The target was a DUF1425 domain-containing protein from Truepera sp.

Target sequence: MPLAISRTLAGLALLALSSCAFTYLPLIPEARTLPPSLDLRGSVGLIQDGDSLALHLTLREVPAADWLAVQWYDPNNRIVASESIWLDPSSAGATRVLFLPAEATWQPGLWRAVVSFQGQVVRQFSLAVEAG

Starting antibody Fv, numbered sequentially along each chain: VH: QVQLQQSDAELVKPGASVKISCKASGYTLTSYIAHWVKQKPEQGLEWIGYIKIGNGTTKYNEKFKGKATLTADKSSSTAYMQLNSLTSEDSAVYFCKMRGPFYWGQGTTLTVSS VL: DIVMTQSQKFMSTSLGNRVSVTCKASQNIGENVAWFQQKPGQSPKTLIYSARFLQSGVPDRFTGSGSGTDFTLTINNVQSEDLAEYFCQQLRKKPYTFGGGTKLEIK

Backbone model:
Amino acid sequence: MPLAISRTLAGLALLALSSCAFTYLPLIPEARTLPPSLDLRGSVGLIQDGDSLALHLTLREVPAADWLAVQWYDPNNRIVASESIWLDPSSAGATRVLFLPAEATWQPGLWRAVVSFQGQVVRQFSLAVEAG
Amino acid sequence: QVQLQQSDAELVKPGASVKISCKASGYTLTSYIAHWVKQKPEQGLEWIGYIKIGNGTTKYNEKFKGKATLTADKSSSTAYMQLNSLTSEDSAVYFCKMRGPFYWGQGTTLTVSS
Amino acid sequence: DIVMTQSQKFMSTSLGNRVSVTCKASQNIGENVAWFQQKPGQSPKTLIYSARFLQSGVPDRFTGSGSGTDFTLTINNVQSEDLAEYFCQQLRKKPYTFGGGTKLEIK
Repeated sequence: MPLAISRTLAGLALLALSSCAFTYLPLIPEARTLPPSLDLRGSVGLIQDGDSLALHLTLREVPAADWLAVQWYDPNNRIVASESIWLDPSSAGATRVLFLPAEATWQPGLWRAVVSFQGQVVRQFSLAVEAG
Repeated sequence: QVQLQQSDAELVKPGASVKISCKASGYTLTSYIAHWVKQKPEQGLEWIGYIKIGNGTTKYNEKFKGKATLTADKSSSTAYMQLNSLTSEDSAVYFCKMRGPFYWGQGTTLTVSS
Repeated sequence: DIVMTQSQKFMSTSLGNRVSVTCKASQNIGENVAWFQQKPGQSPKTLIYSARFLQSGVPDRFTGSGSGTDFTLTINNVQSEDLAEYFCQQLRKKPYTFGGGTKLEIK
């Protein structure tokens, strides 16, 4: 039955396209002991400020001097901006505010900010922006 | 430290047009959103609109469509607001405000006098 | 348009007192409100954003609270330099409207 084979191939292709609809979340997949990481507990996350976003990070602990990186994802799951700030252990207790770069195309939907430190994703924040 | 310097006060006749500038200095601010706000003497504040300096995208308060035109020069980190067909109701102090750095310009006083 | 109402046009207080400035939105705006201080002859200064977050460089005797439609700016231990007009602004829906202002006088 040639239709059955076609449906099987189409089904696999549809599953691949369906998995592309899910947002990739960088995870730490291994159960091994990990080095100490940046402590962002108590951070507020993404806040809408008009047609813009602000990322509010509370730095409870900073284990080493390194760059904190933020990647901004638009509602189409595309990286629209990346930013870095230098942190060191004296930054502990501080609040940092990073703004969505103005060149990003403002649109309704799910926005995300993915925070990395020392090459590891530390946390992801999201905010659903309503059509207005 | 960032400073927003607006153009000097203007005295103009009804029916004329004026173009107010807001220049950011201290950093290169090519990716900022510049908001414009009107304040009439002894009154509150009205939001006019914004422009994204990096790509020229604008949004307007419907009340100011046709009255205000927002433009920007990315290379000089300067936002502009042109006000057309001026009347005495346009006499006000006009402020620019740019996002993130918590800064307002010093204001530009516009006087429309017959 | 969303109307922001500051029902107290004028308030009078003494040094060291606690004063609260209120702002009411005509519809639910979540926490999308900012508070500004404007001294005579000066540009506005941002005090509070997103209802409760203190702007860098602002004394912590200023606090913001509220969500939905009712918002409050509280000034603890009022100082002489707090003589100013205070405005709220909603940032939920364009046009981003302001309250009418509350003038704080210090006896």

All structures and binding effects described here were predicted by computation, and none was measured in an experiment.

Trial 1 combined VH R99Y + VL N32D + VL Y49Q. VH R99 had rested against target S52 and F99 and hydrogen-bonded to the target L100 backbone, VL N32 had grazed target Q48, and VL Y49 had leaned on target H56. The variant was a much poorer predicted binder than the starting Fv, which remained the working design. It could not be placed reliably on the target, so the cause stayed unclear.

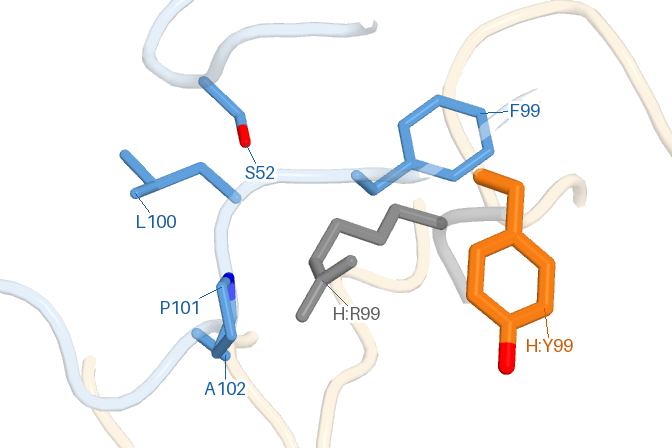
VH R99Y is shown with target S52, F99 and L100, with the old side chain gray, the new one orange and target residues blue. Only one of the repeated predictions is pictured each time, with dashes for its possible hydrogen bonds; the discussion ignores those that don't recur across predictions.

Trial 2 made the single edit VH G100P, at a CDR-H3 glycine that had only brushed target F99. This gave a better predicted binder and became the working design. The proline and VL Y49 both packed against target F99, and VH R99 traded its bond to target L100 for a salt bridge with target D49. The added nonpolar contact, and perhaps a stiffer loop, apparently outweighed the loss of hydrogen bonds from VL L91 and Y96 to the target backbone.

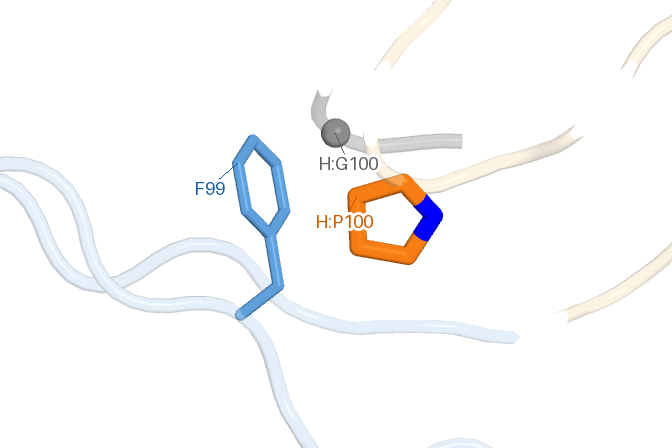
VH G100P is shown beside target F99.

Trial 3 tested VH T30D + VL F53D + VL R92L. VH T30 had made no lasting contact, VL F53 had covered target V44, I47 and H56, and VL R92 had formed a salt bridge with target E130. The result was a far poorer predicted binder, and it was dropped. No dependable complex emerged, but putting a charge on a largely nonpolar patch and removing an ion pair were both plausible costs.

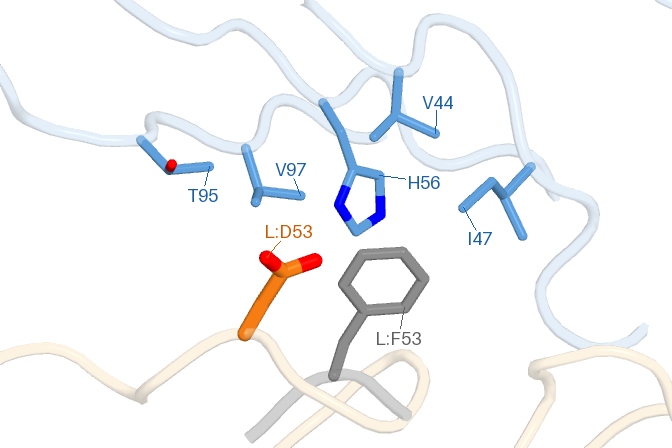
VL F53D is shown with target V44, I47 and H56.

Trial 4 introduced VH S31W + VH R99K + VL S50K. VH S31 had touched target A102 and hydrogen-bonded to target E103, VH R99 had paired with target D49, and VL S50 had skimmed target I47, Q48 and D49. A poorer predicted binder resulted, leaving the working design unchanged. VH W31 lay against target E103 and VL K50 engaged target I47 and Q48, but VH K99 found no stable partner. That lost salt bridge, along with lost contacts at target A102 and A104, may have outweighed the gains.

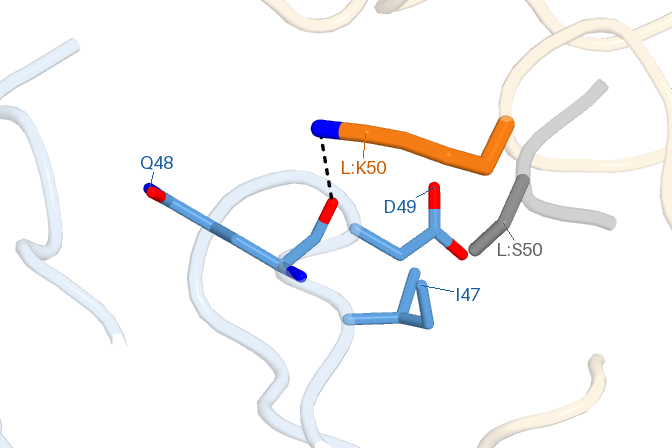
VL S50K is shown with target I47, Q48 and D49.

Trial 5 applied VH F102Y + VL N32D + VL Y49L. VH F102 and the framework residue VL Y49 had both packed against target F99, with the tyrosine also contacting and hydrogen-bonding to target H56. VL N32 had lightly touched target Q48 and G50. The variant was set aside as a much poorer predicted binder. Its placement was too uncertain to interpret, although it shared VL N32D and the loss of VL Y49 with trial 1, making either a suspect.

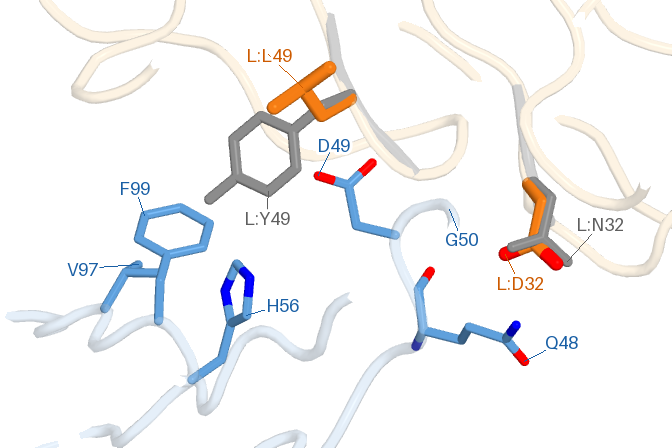
VL Y49L and VL N32D are laid onto the earlier design's pose, near target Q48, G50, H56 and F99.

Trial 6 changed the proline resting on target F99, through VH P100V. Valine made a poorer predicted binder, so proline stayed. The new side chain scarcely reached target F99, and VL Y49 also lost its packing there. Since both glycine and valine trailed proline, the ring's shape or its restraint of the backbone probably mattered more than hydrophobicity alone.

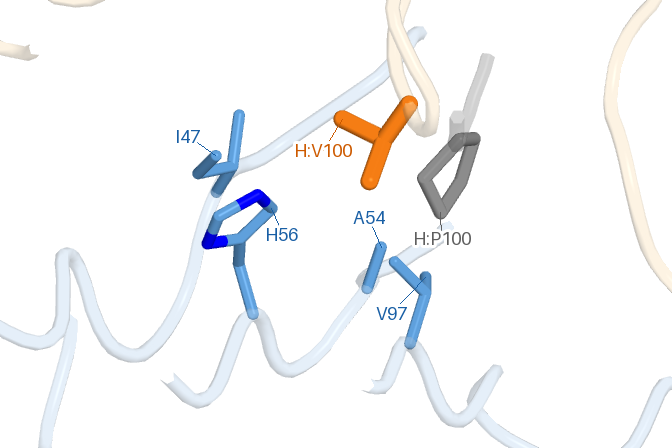
VH P100V is shown with the old binder laid onto the new pose, alongside target I47, A54, H56 and V97.

Trial 7 joined VH Y50H + VH R99Y + VL R92Y. VH Y50 had packed against and hydrogen-bonded to target D51, while VH R99 and VL R92 had paired with target D49 and E130, respectively. This was a far poorer predicted binder and was not kept. In a shifted pose, VH H50 still bonded to target D51, VH Y99 lay against target I47, Q48, S52 and F99, and VL Y92 grazed target D49. Aromatic packing seemed an inadequate substitute for the salt bridges.

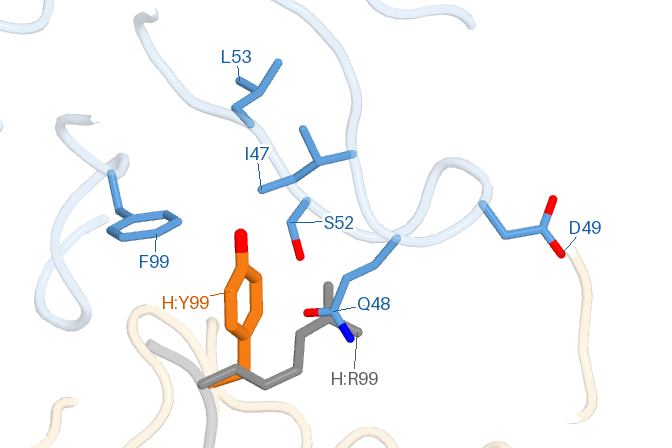
VH R99Y is shown among target I47, Q48, D49, S52 and F99.

Trial 8 brought together VH R99K + VL Q55L + VL K93R. VH R99 had held its salt bridge to target D49, VL Q55 had lacked a regular contact, and VL K93 had just reached target G132. The combination was a better predicted binder, and all three edits were carried forward. Unlike in trial 4, VH K99 kept the salt bridge, and it also packed against target D49 and bonded to its backbone. VL Y49 exchanged target F99 for target D49 and A54. Neither edited VL residue gained a contact, which pointed to the lysine, though no variant isolated it.

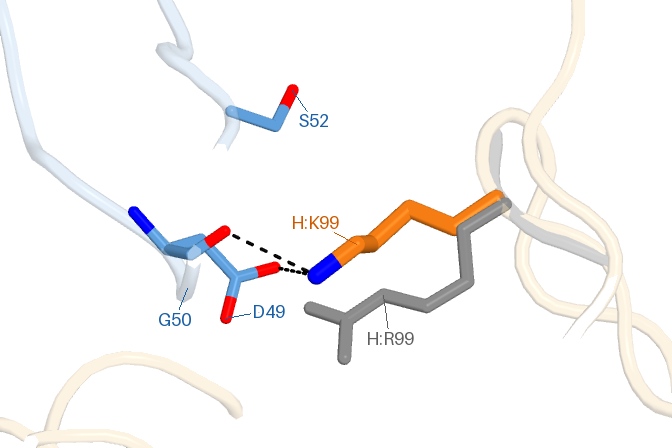
VH R99K is shown with target D49, G50 and S52.

Trial 9 examined VH P100N + VH F102M + VL N32G. Both VH residues had sat against target F99, and VL N32 had brushed target Q48. The edits yielded a poorer predicted binder and were discarded. VH N100 still met target F99, but VH M102 only skimmed target D49 and VL G32 had no consistent contact. Losing the proline may have hurt, as it had in trial 6.

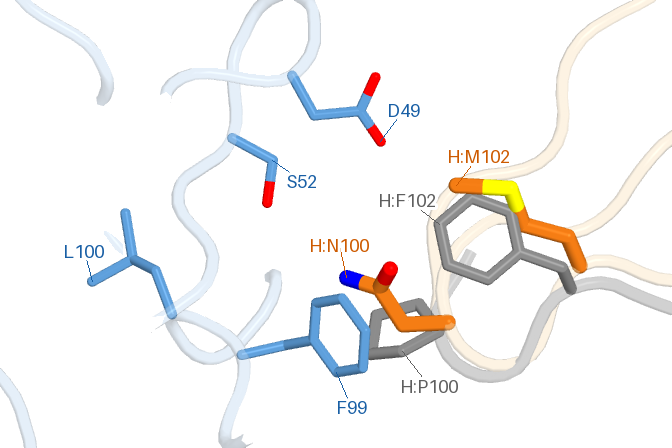
VH P100N and VH F102M are shown with target D49, S52 and F99.

Trial 10 made VH K52D + VH N55S + VH K99H. In CDR-H2, VH K52 had hydrogen-bonded to the backbone of target A102 and A104, and VH N55 to that of target E103. VH K99 had gripped target D49. The working design stayed, as the variant was a poorer predicted binder. The CDR-H2 bonds disappeared, and VH H99 offered target D49 only a hydrogen bond. Removing positive charge and adding aspartate probably suited this acidic surface badly.

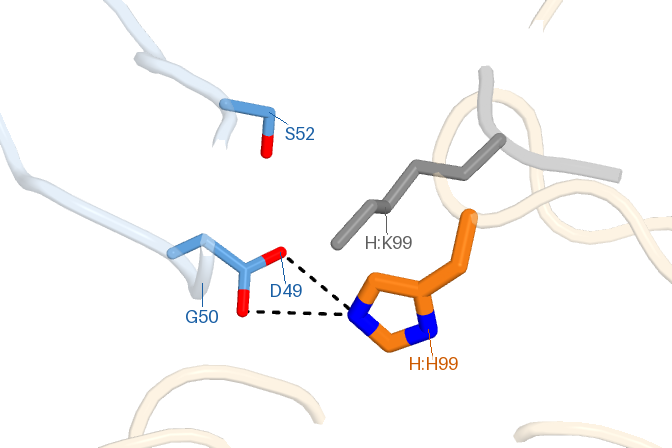
VH K99H is shown with target D49, G50 and S52.

Trial 11 tested VH I33R + VH T57A + VL R92F. VH I33 had rested on target A102, VH T57 had made no lasting contact, and VL R92 had paired with target E130. A much poorer predicted binder came of it and was dropped. VH R33 formed a salt bridge with target D51, VL F92 lay on target G132, and VH A57 stayed unengaged. Target D51 already had partners, so another perhaps could not repay the contacts given up, including VL L91 against target G50.

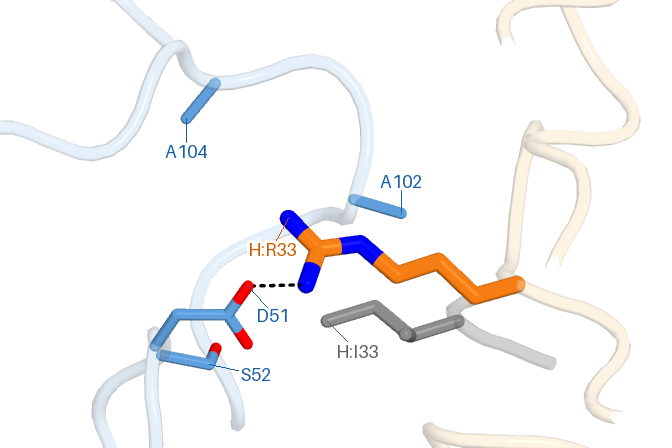
VH I33R is shown with target D51, S52, A102 and A104.

Trial 12 combined VH I33R + VL Y49T + VL K94S. VH I33 had touched target A102, VL Y49 had packed against target D49 and A54 and bonded to target H56, and VL K94 had formed a salt bridge with target D51. This too was a far poorer predicted binder and went no further. No trustworthy pose was available to explain it, although the edits had removed side chains serving separate parts of the site.

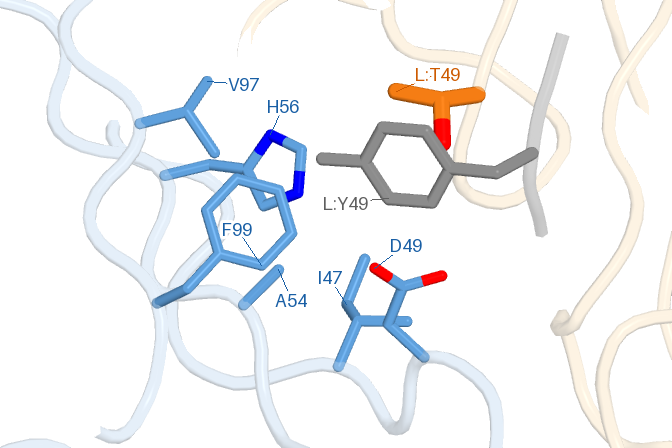
VL Y49T is shown with target D49, A54 and H56.

Trial 13 introduced VH F102S + VL N32S + VL R93W. VH F102 had leaned on target F99, while VL N32 and R93 had only grazed target Q48 and G132, respectively. The variant was a better predicted binder and became the working design. VL S32 hydrogen-bonded to the target Q48 backbone, VL W93 lay against target E130 and G132, and VH S102 had no stable contact. VL E31 gained packing on target I47, and VL Y49 on target H56 and V97, though VL Y49 and VH K99 each lost a hydrogen bond. A closer fit of VL against the target's strands may have explained the gain.

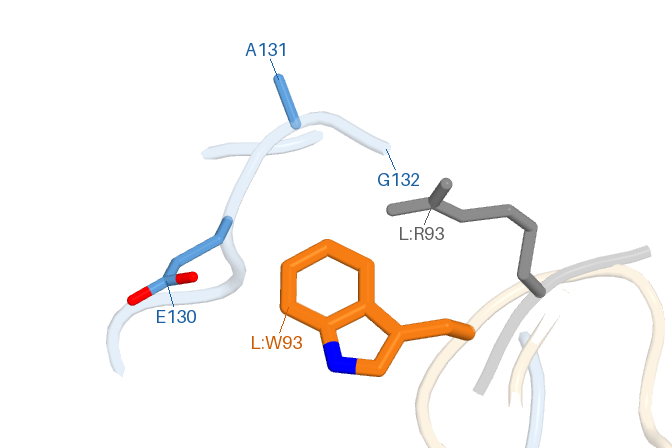
VL R93W is shown with target E130, A131 and G132.

Trial 14 used VL W93G alone, removing the ring that had covered target E130 and G132. The result was a roughly equivalent predicted binder, and the working design kept tryptophan. Glycine made no persistent contact, so the ring's packing seemed to add little. The gain in trial 13 may instead have come from the serines or from removing VL R93.

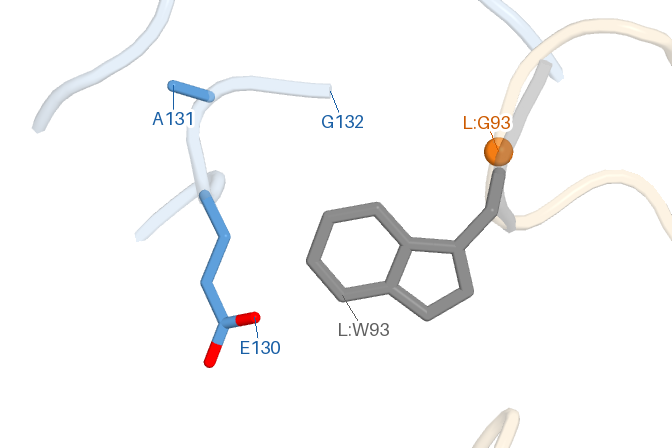
VL W93G is shown with target E130, A131 and G132.

Trial 15 applied VH Y50D + VL S32N + VL R52Y. VH Y50 had contacted and hydrogen-bonded to target D51, VL S32 had bonded to the target Q48 backbone, and VL R52 had brushed target V44. The edits made a much poorer predicted binder and were not retained. VH D50 and VL Y52 had no steady partners, and VL N32 only skimmed target Q48. The lost hydrogen bonds and repulsion between VH D50 and target D51 were likely contributors.

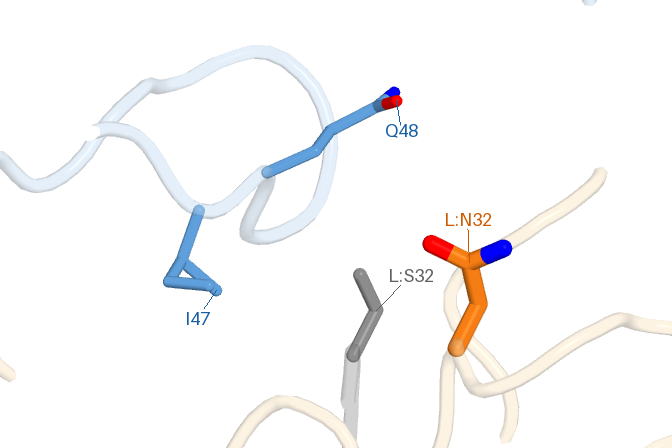
VL S32N is shown with target I47 and Q48.

The best design overall came from trial 13 and carried VH R99K + VH G100P + VH F102S + VL N32S + VL Q55L + VL K93W relative to the start. It was a far better predicted binder than the starting Fv, and its interface was modelled with confidence.

Final design: VH: QVQLQQSDAELVKPGASVKISCKASGYTLTSYIAHWVKQKPEQGLEWIGYIKIGNGTTKYNEKFKGKATLTADKSSSTAYMQLNSLTSEDSAVYFCKMKPPSYWGQGTTLTVSS VL: DIVMTQSQKFMSTSLGNRVSVTCKASQNIGESVAWFQQKPGQSPKTLIYSARFLLSGVPDRFTGSGSGTDFTLTINNVQSEDLAEYFCQQLRWKPYTFGGGTKLEIK

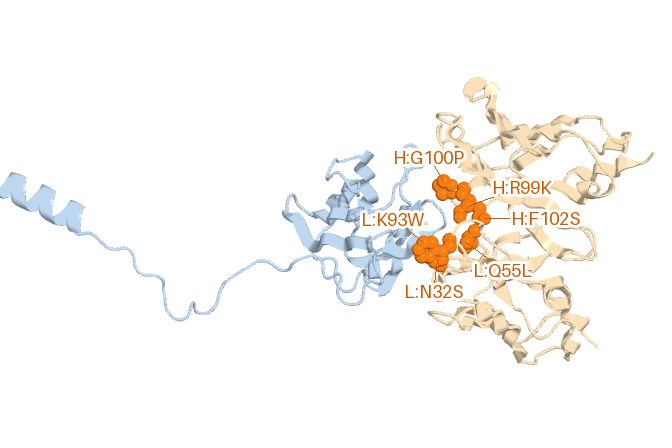
The whole final complex is shown with the target pale blue, the binder pale orange and side chains that differ from the start as orange spheres.

The predictions favored a binder that met the target's acidic D49 and D51 with positive charges and hydrogen-bond donors. That meant lysine or arginine at VH 99 for target D49, depending on the accompanying edits, and VL K94, VL Y96 and VH Y50 around target D51. Proline at VH 100, against target F99, was the clearest preference because single edits supported it.

Other preferences rested on combined edits and were less certain. The predictions favored aromatic rings at VL 49 and 53 over the patch around target H56, a small donor such as serine at VL 32 for the target Q48 backbone, and nonpolar VH I33 with VH K52 at the target A102 loop. Arginine was favored at VL 92, although the final model showed it making a backbone hydrogen bond to target Q48 rather than pairing with target E130. Large side chains appeared dispensable at VL 93 and VH 102. The changes to avoid, as modelled, were new aspartates at the interface, tyrosine at VH 99, arginine at VH 33, and loss of the VL aromatic rings beside target H56.